The starting design is an antibody Fv against the bacterial UPF0235 protein A2X81_18265. It sits on a lysine- and arginine-rich face, which it meets with acidic side chains from both VH and VL.

Target: MPPYLTTLADGAVLLHMYVQPKASKSRIVGLYDGCLKLAVAAPPVDGKANEEVVRFLSRLLGIPGRNIALHSGAQSKRKKIRIEAACDDVLDKIEKILASVSS

Starting design: VH: QVQLVQSGAEVKKPGASVKVSCKASGYTFTDHYMEWVRQAPRQGLEWMGEIDPKDGETRLNQKFKDRVTMTRDTSTSTVYMELSSLRSEDTAVYYCARDDYGDSLDYWGQGTLVTVSS VL: DIVMTQTPLSLSVTPGQPASISCRSSQSLSDDDDDAELYWYLHKPGQPPQLLIYEVSKRASGVPDRFSGSGSGTDFTLKISRVEAEDVGVYYCMQGTIIPITFGGGTKVEIK

In silico complex, binder last:
Amino acid sequence: MPPYLTTLADGAVLLHMYVQPKASKSRIVGLYDGCLKLAVAAPPVDGKANEEVVRFLSRLLGIPGRNIALHSGAQSKRKKIRIEAACDDVLDKIEKILASVSS
Amino acid sequence: QVQLVQSGAEVKKPGASVKVSCKASGYTFTDHYMEWVRQAPRQGLEWMGEIDPKDGETRLNQKFKDRVTMTRDTSTSTVYMELSSLRSEDTAVYYCARDDYGDSLDYWGQGTLVTVSS
Amino acid sequence: DIVMTQTPLSLSVTPGQPASISCRSSQSLSDDDDDAELYWYLHKPGQPPQLLIYEVSKRASGVPDRFSGSGSGTDFTLKISRVEAEDVGVYYCMQGTIIPITFGGGTKVEIK
């Protein structure tokens, strides 16, 4: 299990992210200090960066937005995102994305 | 207004443990990580670790991982740092500090002096 | 661990004169897409440390504009355009890029 993913007792997945706001577009940057690094096209105010994280991950992973929520780190660049989906599915999708970013 | 109020000074013997508290007010406690930083006499600042008050998860400086425990109580908006197996070199002022988006460690507690002597 | 090296170790400054403090990291704190996680703190006697500068060059709330930060990669600088008596204390740089978070060794600023 990579350091950026953990499983919760209820079977959901916890994604550990480092979120950089104020980007020109939202994208996965790569790995950063055991986190999945995400640039977001949103300012770090009024929860806009948090909303963009959820929206982007929903589209990126093909998981309904209602199944993705901020777990913790509302006022931090280091965020934990709860994803109600199978761990292997989330892991496989992220690993493919990371392979395409590093190449 | 943000405040971090720490417990009072402690004098300990080598081999003992100390538990320092840090009570937060003036903001949403679970929205910000809490950091612990210490300073030995005539020395620089040393980061010990952080706690996520939402779920209690910690990230610890590897130097302290076997001796430090960080906990929190969301009902009292208080974080705790416990350092065990104390040595004389653990004599320091221990600070809690709030992490903030883009401003990391923006508010600090008043500090807690822990003296370890035989 | 990233080692943060500050120079000088101390400064004795005539009031109203400028001061400059250097901080060097053992590896780059920047990447293509981010401001570096490089911070400056002032630790006055009898007070907790106070944040002055975040993300290399951004002044924290309430910090006078005589304080400025600059740098990139491994080399960072804090400048005080006109040192005042209230600026006495020990200045620390800090990196938040890689765990463990590490501080520079400190630069003591005194008025002569």

All structures and binding outcomes here are computed predictions, not measurements. Numbering runs sequentially along each chain and follows no antibody scheme.

VH covers the target's H71 to K80 stretch. VH E35 and E50 pair with target R78, VH D52, D55 and E57 surround target K80, and VH Y101 lies against target P21 and P44. Acidic VL residues meet target R27, K37 and K77, while CDR-L3 rests on target Y32 and D33.

Under VH Y101->F / VL I99->D, the interface is predicted to become neither stronger nor weaker. Phenylalanine gives up the hydrogen bond to the backbone of target V19 but adds packing against target V19, A49 and K79, suggesting that the hydroxyl is dispensable. The new aspartate sits beside the like-charged target D33, so opposing effects could also be cancelling. The starting design remains the current lead.

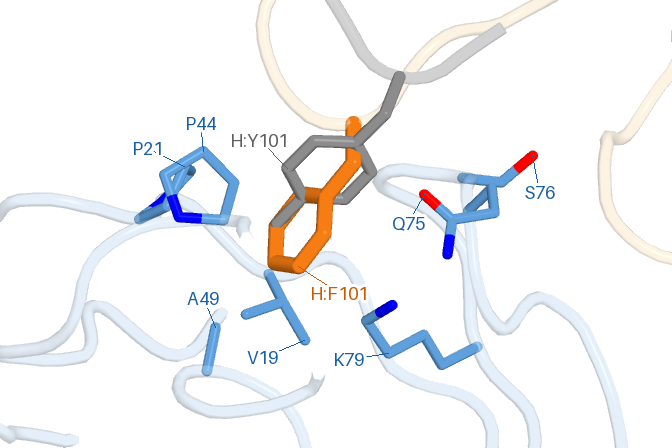
VH Y101->F near target V19, P21, P44 and A49, with the old side chain gray, the new one orange and target residues blue. Each close-up shows one of several predicted models, with close polar atoms joined by dashes; the text goes by what most predictions agree on, which may be fewer bonds.

After VH Y33->S / K54->S / Y101->D, predicted binding deteriorates sharply. The model cannot place this variant reliably, so only the old contacts offer clues. The tyrosines lay against target R78, P21 and P44, among others, and the lysine bonded to the backbone of target H71. Removing that much surface while putting a charge near prolines is plausibly costly.

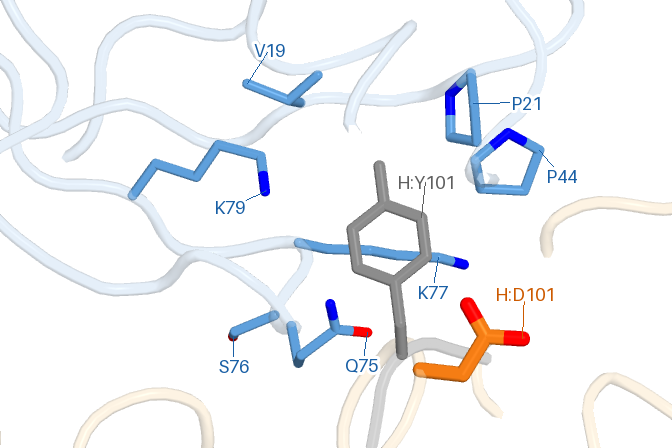
VH Y101->D laid onto the earlier pose, beside target P21, P44 and Q75.

Once VH D52->K / D99->K / VL E37->Y is introduced, the modelled interaction weakens greatly, with no dependable binding position. VH D52 had paired with target K80, VH D99 had bonded to target S76, and VL E37 had paired with target K77. Trading acids for lysines against this basic face probably turns attraction into repulsion.

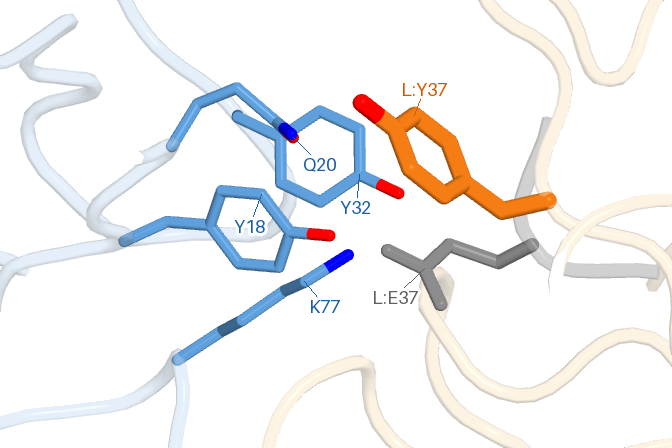
VL E37->Y superimposed on the earlier pose, with target Y18, Q20, Y32 and K77.

Benchmarked against the current lead, VH Y33->S / VL D31->Q / I98->N ranks about equally for predicted binding. Serine exchanges the ring's packing for hydrogen bonding to target S76, glutamine loses the salt bridge to target K37, and VL position 98 stays peripheral. Neither the ring nor that bridge seems essential here. None of these replacements is kept.

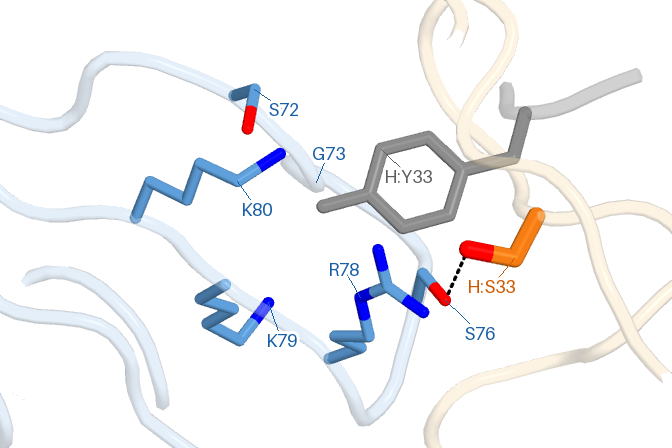
VH Y33->S among target G73, S76, R78 and K80.

Against the target, VH Y101->M / G102->V / VL G96->N makes for a better predicted binder and becomes the current lead. Flexible methionine retains contact with target P21 and P44, valine adds packing on that same P44 where glycine offered none, and the VL N96 backbone bonds to target Y18. Fuller nonpolar coverage of the prolines is a reasonable explanation, though no single replacement can take the credit.

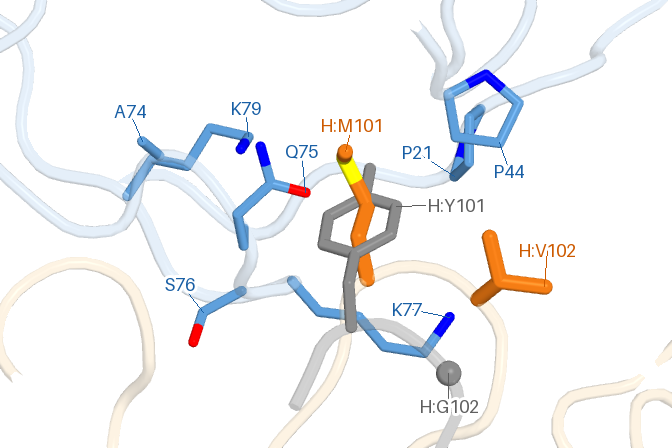
VH Y101->M / G102->V beside target P21, P44 and Q75.

The VH D52->Y / VL D31->N / E55->D design is expected to bind far more weakly than the current lead. Its placement is too uncertain to read contacts from. Both VL residues were only grazing the target, whereas VH D52 held target S72 and K80, so suspicion falls mainly on the bulky, neutral tyrosine.

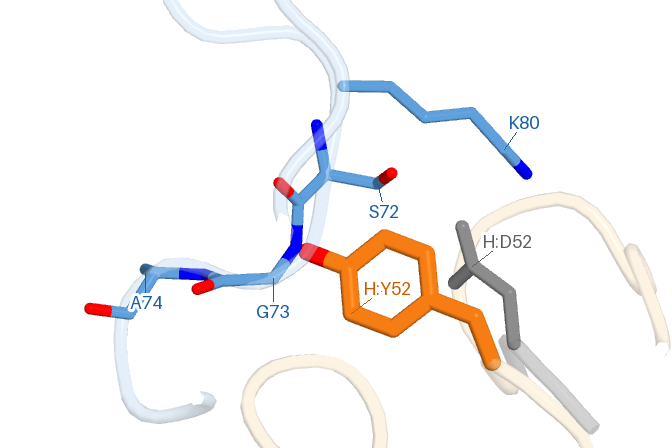
VH D52->Y overlaid on the earlier pose, near target S72, G73 and K80.

Under VH D100->T / D103->G / VL I98->Y, the computed interface becomes stronger, and all three replacements carry forward. Neither aspartate had a firm partner. Now VH T100 bonds backbone to backbone with target K77, and VH H32 bonds to the backbone of target Q75, although VL Y98 touches target Y32 less than isoleucine did. Shedding unpaired charges may let CDR-H3 settle more closely.

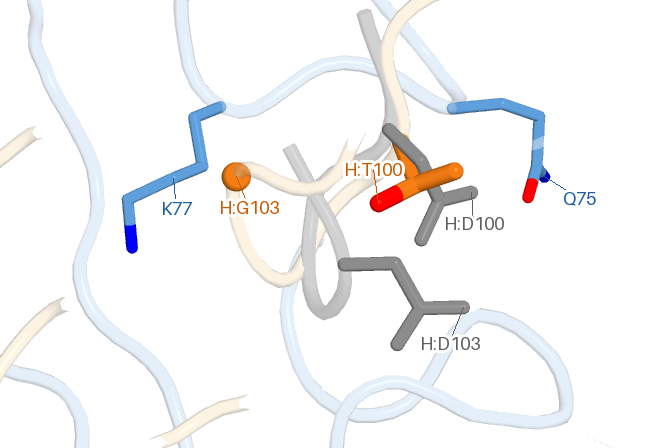
VH D100->T / D103->G with target Q75 and K77.

Predicted binding after VH D99->E / VL N96->D remains comparable, so the current lead stands. The longer glutamate still hydrogen-bonds to target S76, and the aspartate still bonds to target Y18 and Y32. Keeping the same polar partners probably explains the tolerance.

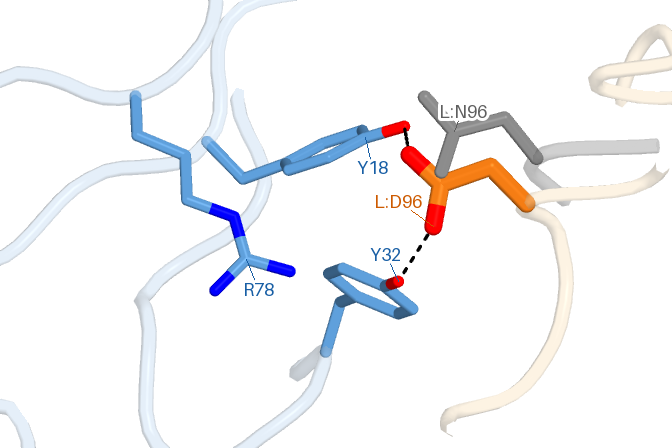
VL N96->D beside target Y18, Y32 and R78.

Once VH V102->I / VL E55->Q is introduced, the predicted interaction weakens. Isoleucine rests on target P44 just as valine did, and VL position 55 makes only glancing contact before and after. The contacts do not explain the drop, though crowding or the loss of a negative charge could contribute.

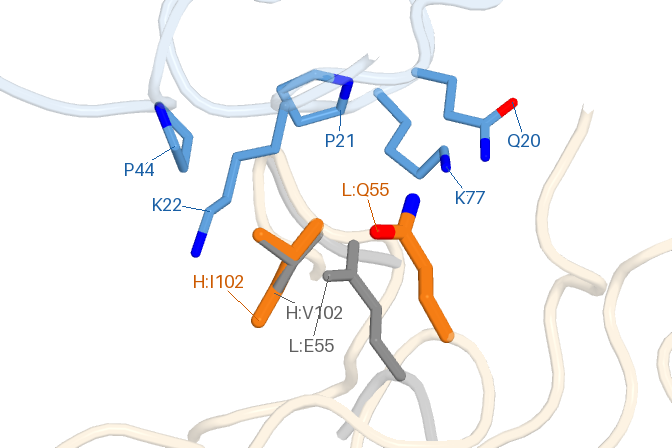
VH V102->I / VL E55->Q near target K22, P44 and K77.

Compared with the current lead, VH R59->N / D99->R / VL D35->E ranks far lower for computed binding, and no trustworthy complex emerges. VH R59 had paired with target D33 and lain against target R78, while VH D99 held target S76. An arginine at VH 99 would bring positive charge close to target K77, a likely penalty.

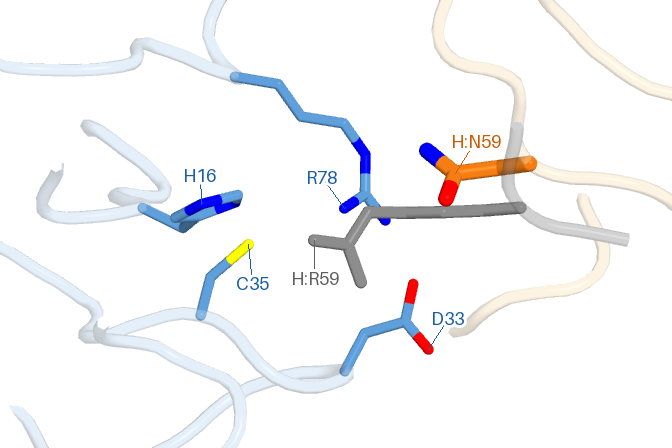
VH R59->N with target H16, D33, C35 and R78.

VH G103->T / VL N96->D / Y98->I makes for a worse binder in the prediction. VL position 96 loses its hydrogen bonds to target Y18 and Y32, and VH D99 and T100 lose theirs to target S76 and K77. Since VL N96->D was tolerated earlier, the context seems to matter, perhaps because threonine restricts a loop shape that glycine allows.

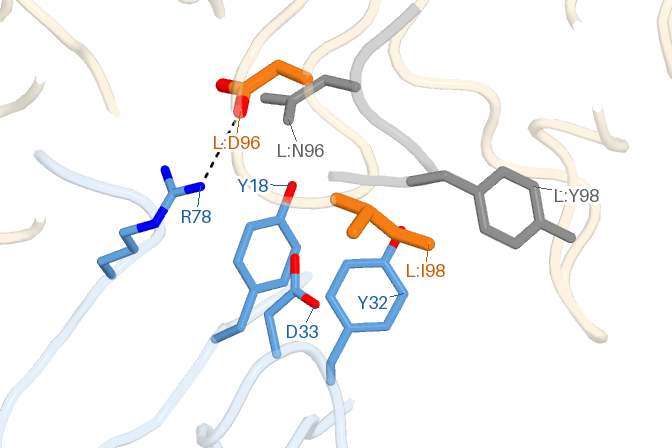
VL N96->D / Y98->I near target Y18, Y32 and D33.

The VH E57->Q / R59->Y / D99->L design is predicted to bind much more weakly than the current lead, and its docking is unresolved. It removes the charges that paired with target K80 and D33, along with the side chain that bonded to target S76. Leucine seems a poor match for that polar spot, but the three effects cannot be separated.

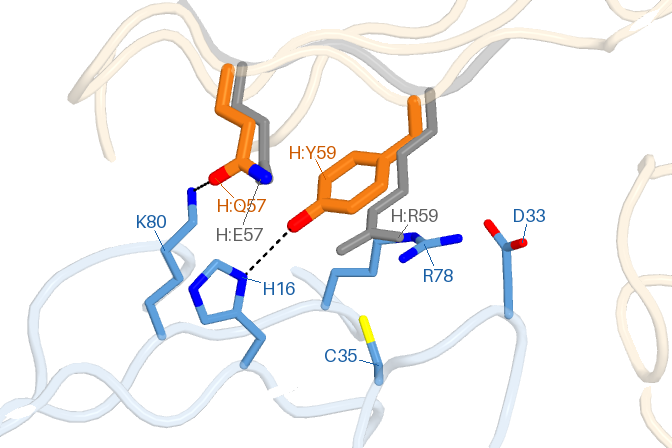
VH E57->Q / R59->Y beside target H16, D33, R78 and K80.

Under VH M101->T / V102->T / VL Y98->I, the modelled interface ends up about as strong as before, and the current lead is retained. Both threonines contact target P44, the backbone bond to target Q75 survives, and isoleucine lies against target Y32. Threonine's methyl group may supply enough nonpolar surface here.

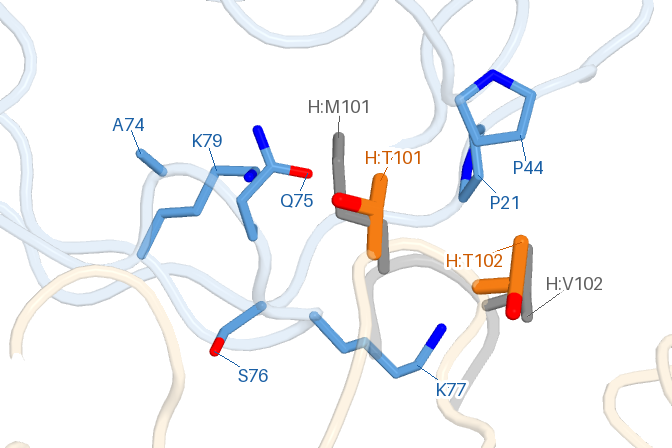
VH M101->T / V102->T with target P21, P44 and Q75.

After VH H32->T / K54->H / VL E37->M, computed binding deteriorates severely. VH H54 preserves the lysine's contacts, but VH T32 loses the bond to the backbone of target Q75. Methionine touches target K77 without replacing glutamate's salt bridge to it or the hydrogen bond to target Y18. Those polar losses are the likeliest cause.

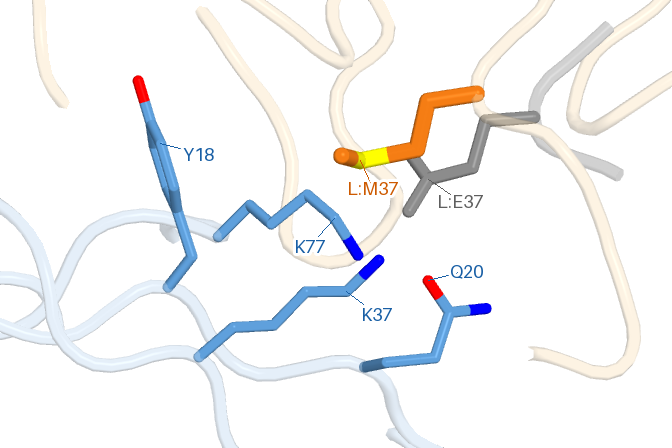
VL E37->M among target Y18, Q20, K37 and K77.

With VL D35->E / T97->S introduced, the predicted interaction persists essentially unaltered. The positions only brush target Q20 and Y32, respectively, before and after, so these conservative replacements have little to disturb. They are not carried forward.

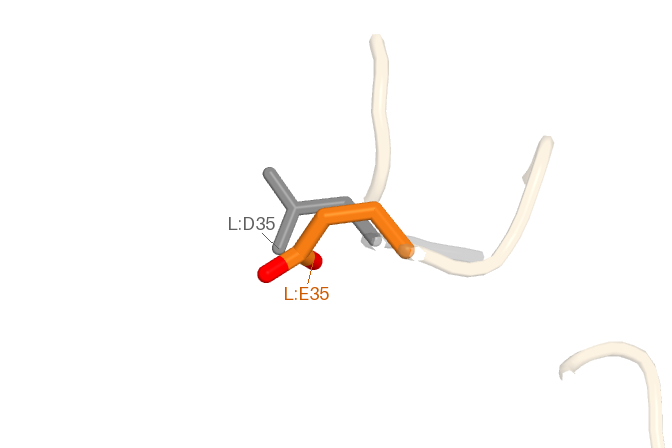
VL D35->E, with no target residue near enough to be drawn.

Benchmarked against the current lead, VH E57->W / VL P100->T ranks far higher for predicted binding and takes its place. Tryptophan gives up a salt bridge but lies against both target H16 and K80, while VH D52 and D55 still pair with that lysine. VL T100 only skims target D33. Elsewhere, VH D99 gains a bond to the backbone of target K77, and VH R59 lets go of target D33. The broad indole ring is an attractive explanation, but removing proline may also reshape CDR-L3.

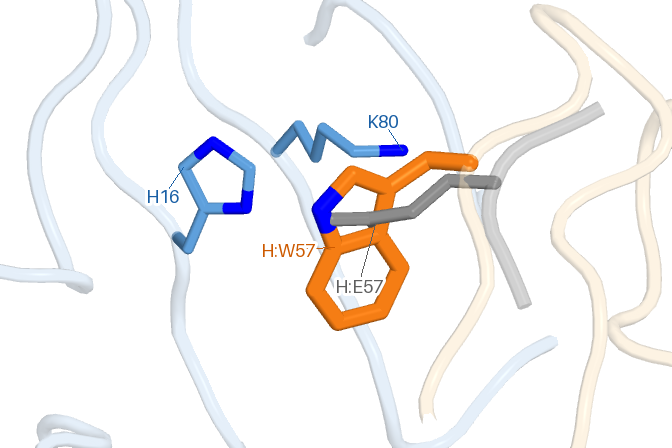
VH E57->W beside target H16 and K80.

Against the target, VH T100->N / V102->T / VL D34->G makes for a far worse predicted binder. Glycine loses the salt bridge to target R27 and the contacts with target A23 and S24. CDR-H3 also loses backbone bonding to target K77 and the packing of VH position 102 on target P44. VH V102->T was tolerated in another combination, which points toward the other replacements or their joint effect.

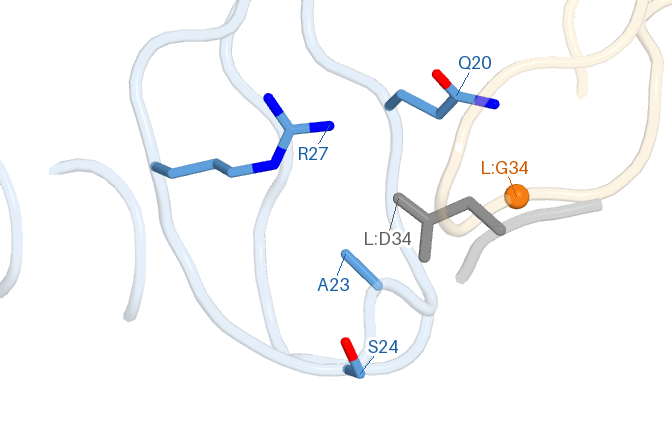
VL D34->G near target Q20, A23, S24 and R27.

The best design overall therefore carries VH E57->W / D100->T / Y101->M / G102->V / D103->G and VL G96->N / I98->Y / P100->T, and is predicted to bind far better than the start.

Final design: VH: QVQLVQSGAEVKKPGASVKVSCKASGYTFTDHYMEWVRQAPRQGLEWMGEIDPKDGWTRLNQKFKDRVTMTRDTSTSTVYMELSSLRSEDTAVYYCARDTMVGSLDYWGQGTLVTVSS VL: DIVMTQTPLSLSVTPGQPASISCRSSQSLSDDDDDAELYWYLHKPGQPPQLLIYEVSKRASGVPDRFSGSGSGTDFTLKISRVEAEDVGVYYCMQNTYITITFGGGTKVEIK

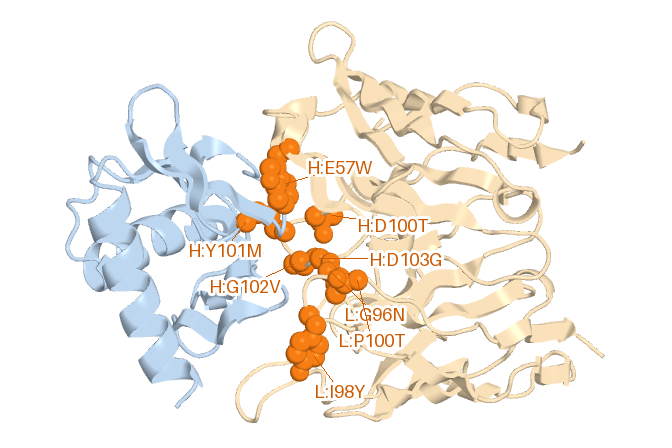
The whole final complex, with the target pale blue, the binder pale orange and side chains that differ from the start as orange spheres.

For this target, the predictions favor acids that have definite partners: VH D52 and D55 at target K80, VH E50 at target R78, VL E37 at target K37 and K77, and VL D34 at target R27. VH 99 suits aspartate or glutamate for bonding to target S76. Negative charge is not needed everywhere, since designs without it at VH 57, 100 and 103 come out ahead.

Around those charges, they favor a large aromatic at VH 57 against target H16 and K80, and moderately sized side chains with nonpolar surface at VH 101 and 102 against target P44. Backbone hydrogen bonds from VH D31, T100 and M101 hold the target's A74 to K77 loop, possibly helped by glycine at VH 103. In CDR-L3, a polar VL 96 bonds to target Y18, while hydrophobic VL 98 and 99 cover target Y32.

Because every design combines replacements, these preferences are inferences. The predictions argue most strongly against designs that put positive or bulky neutral side chains at VH 52 or 99, strip the acid from VL 34 or 37, or exchange packing at VH 101 for a charge.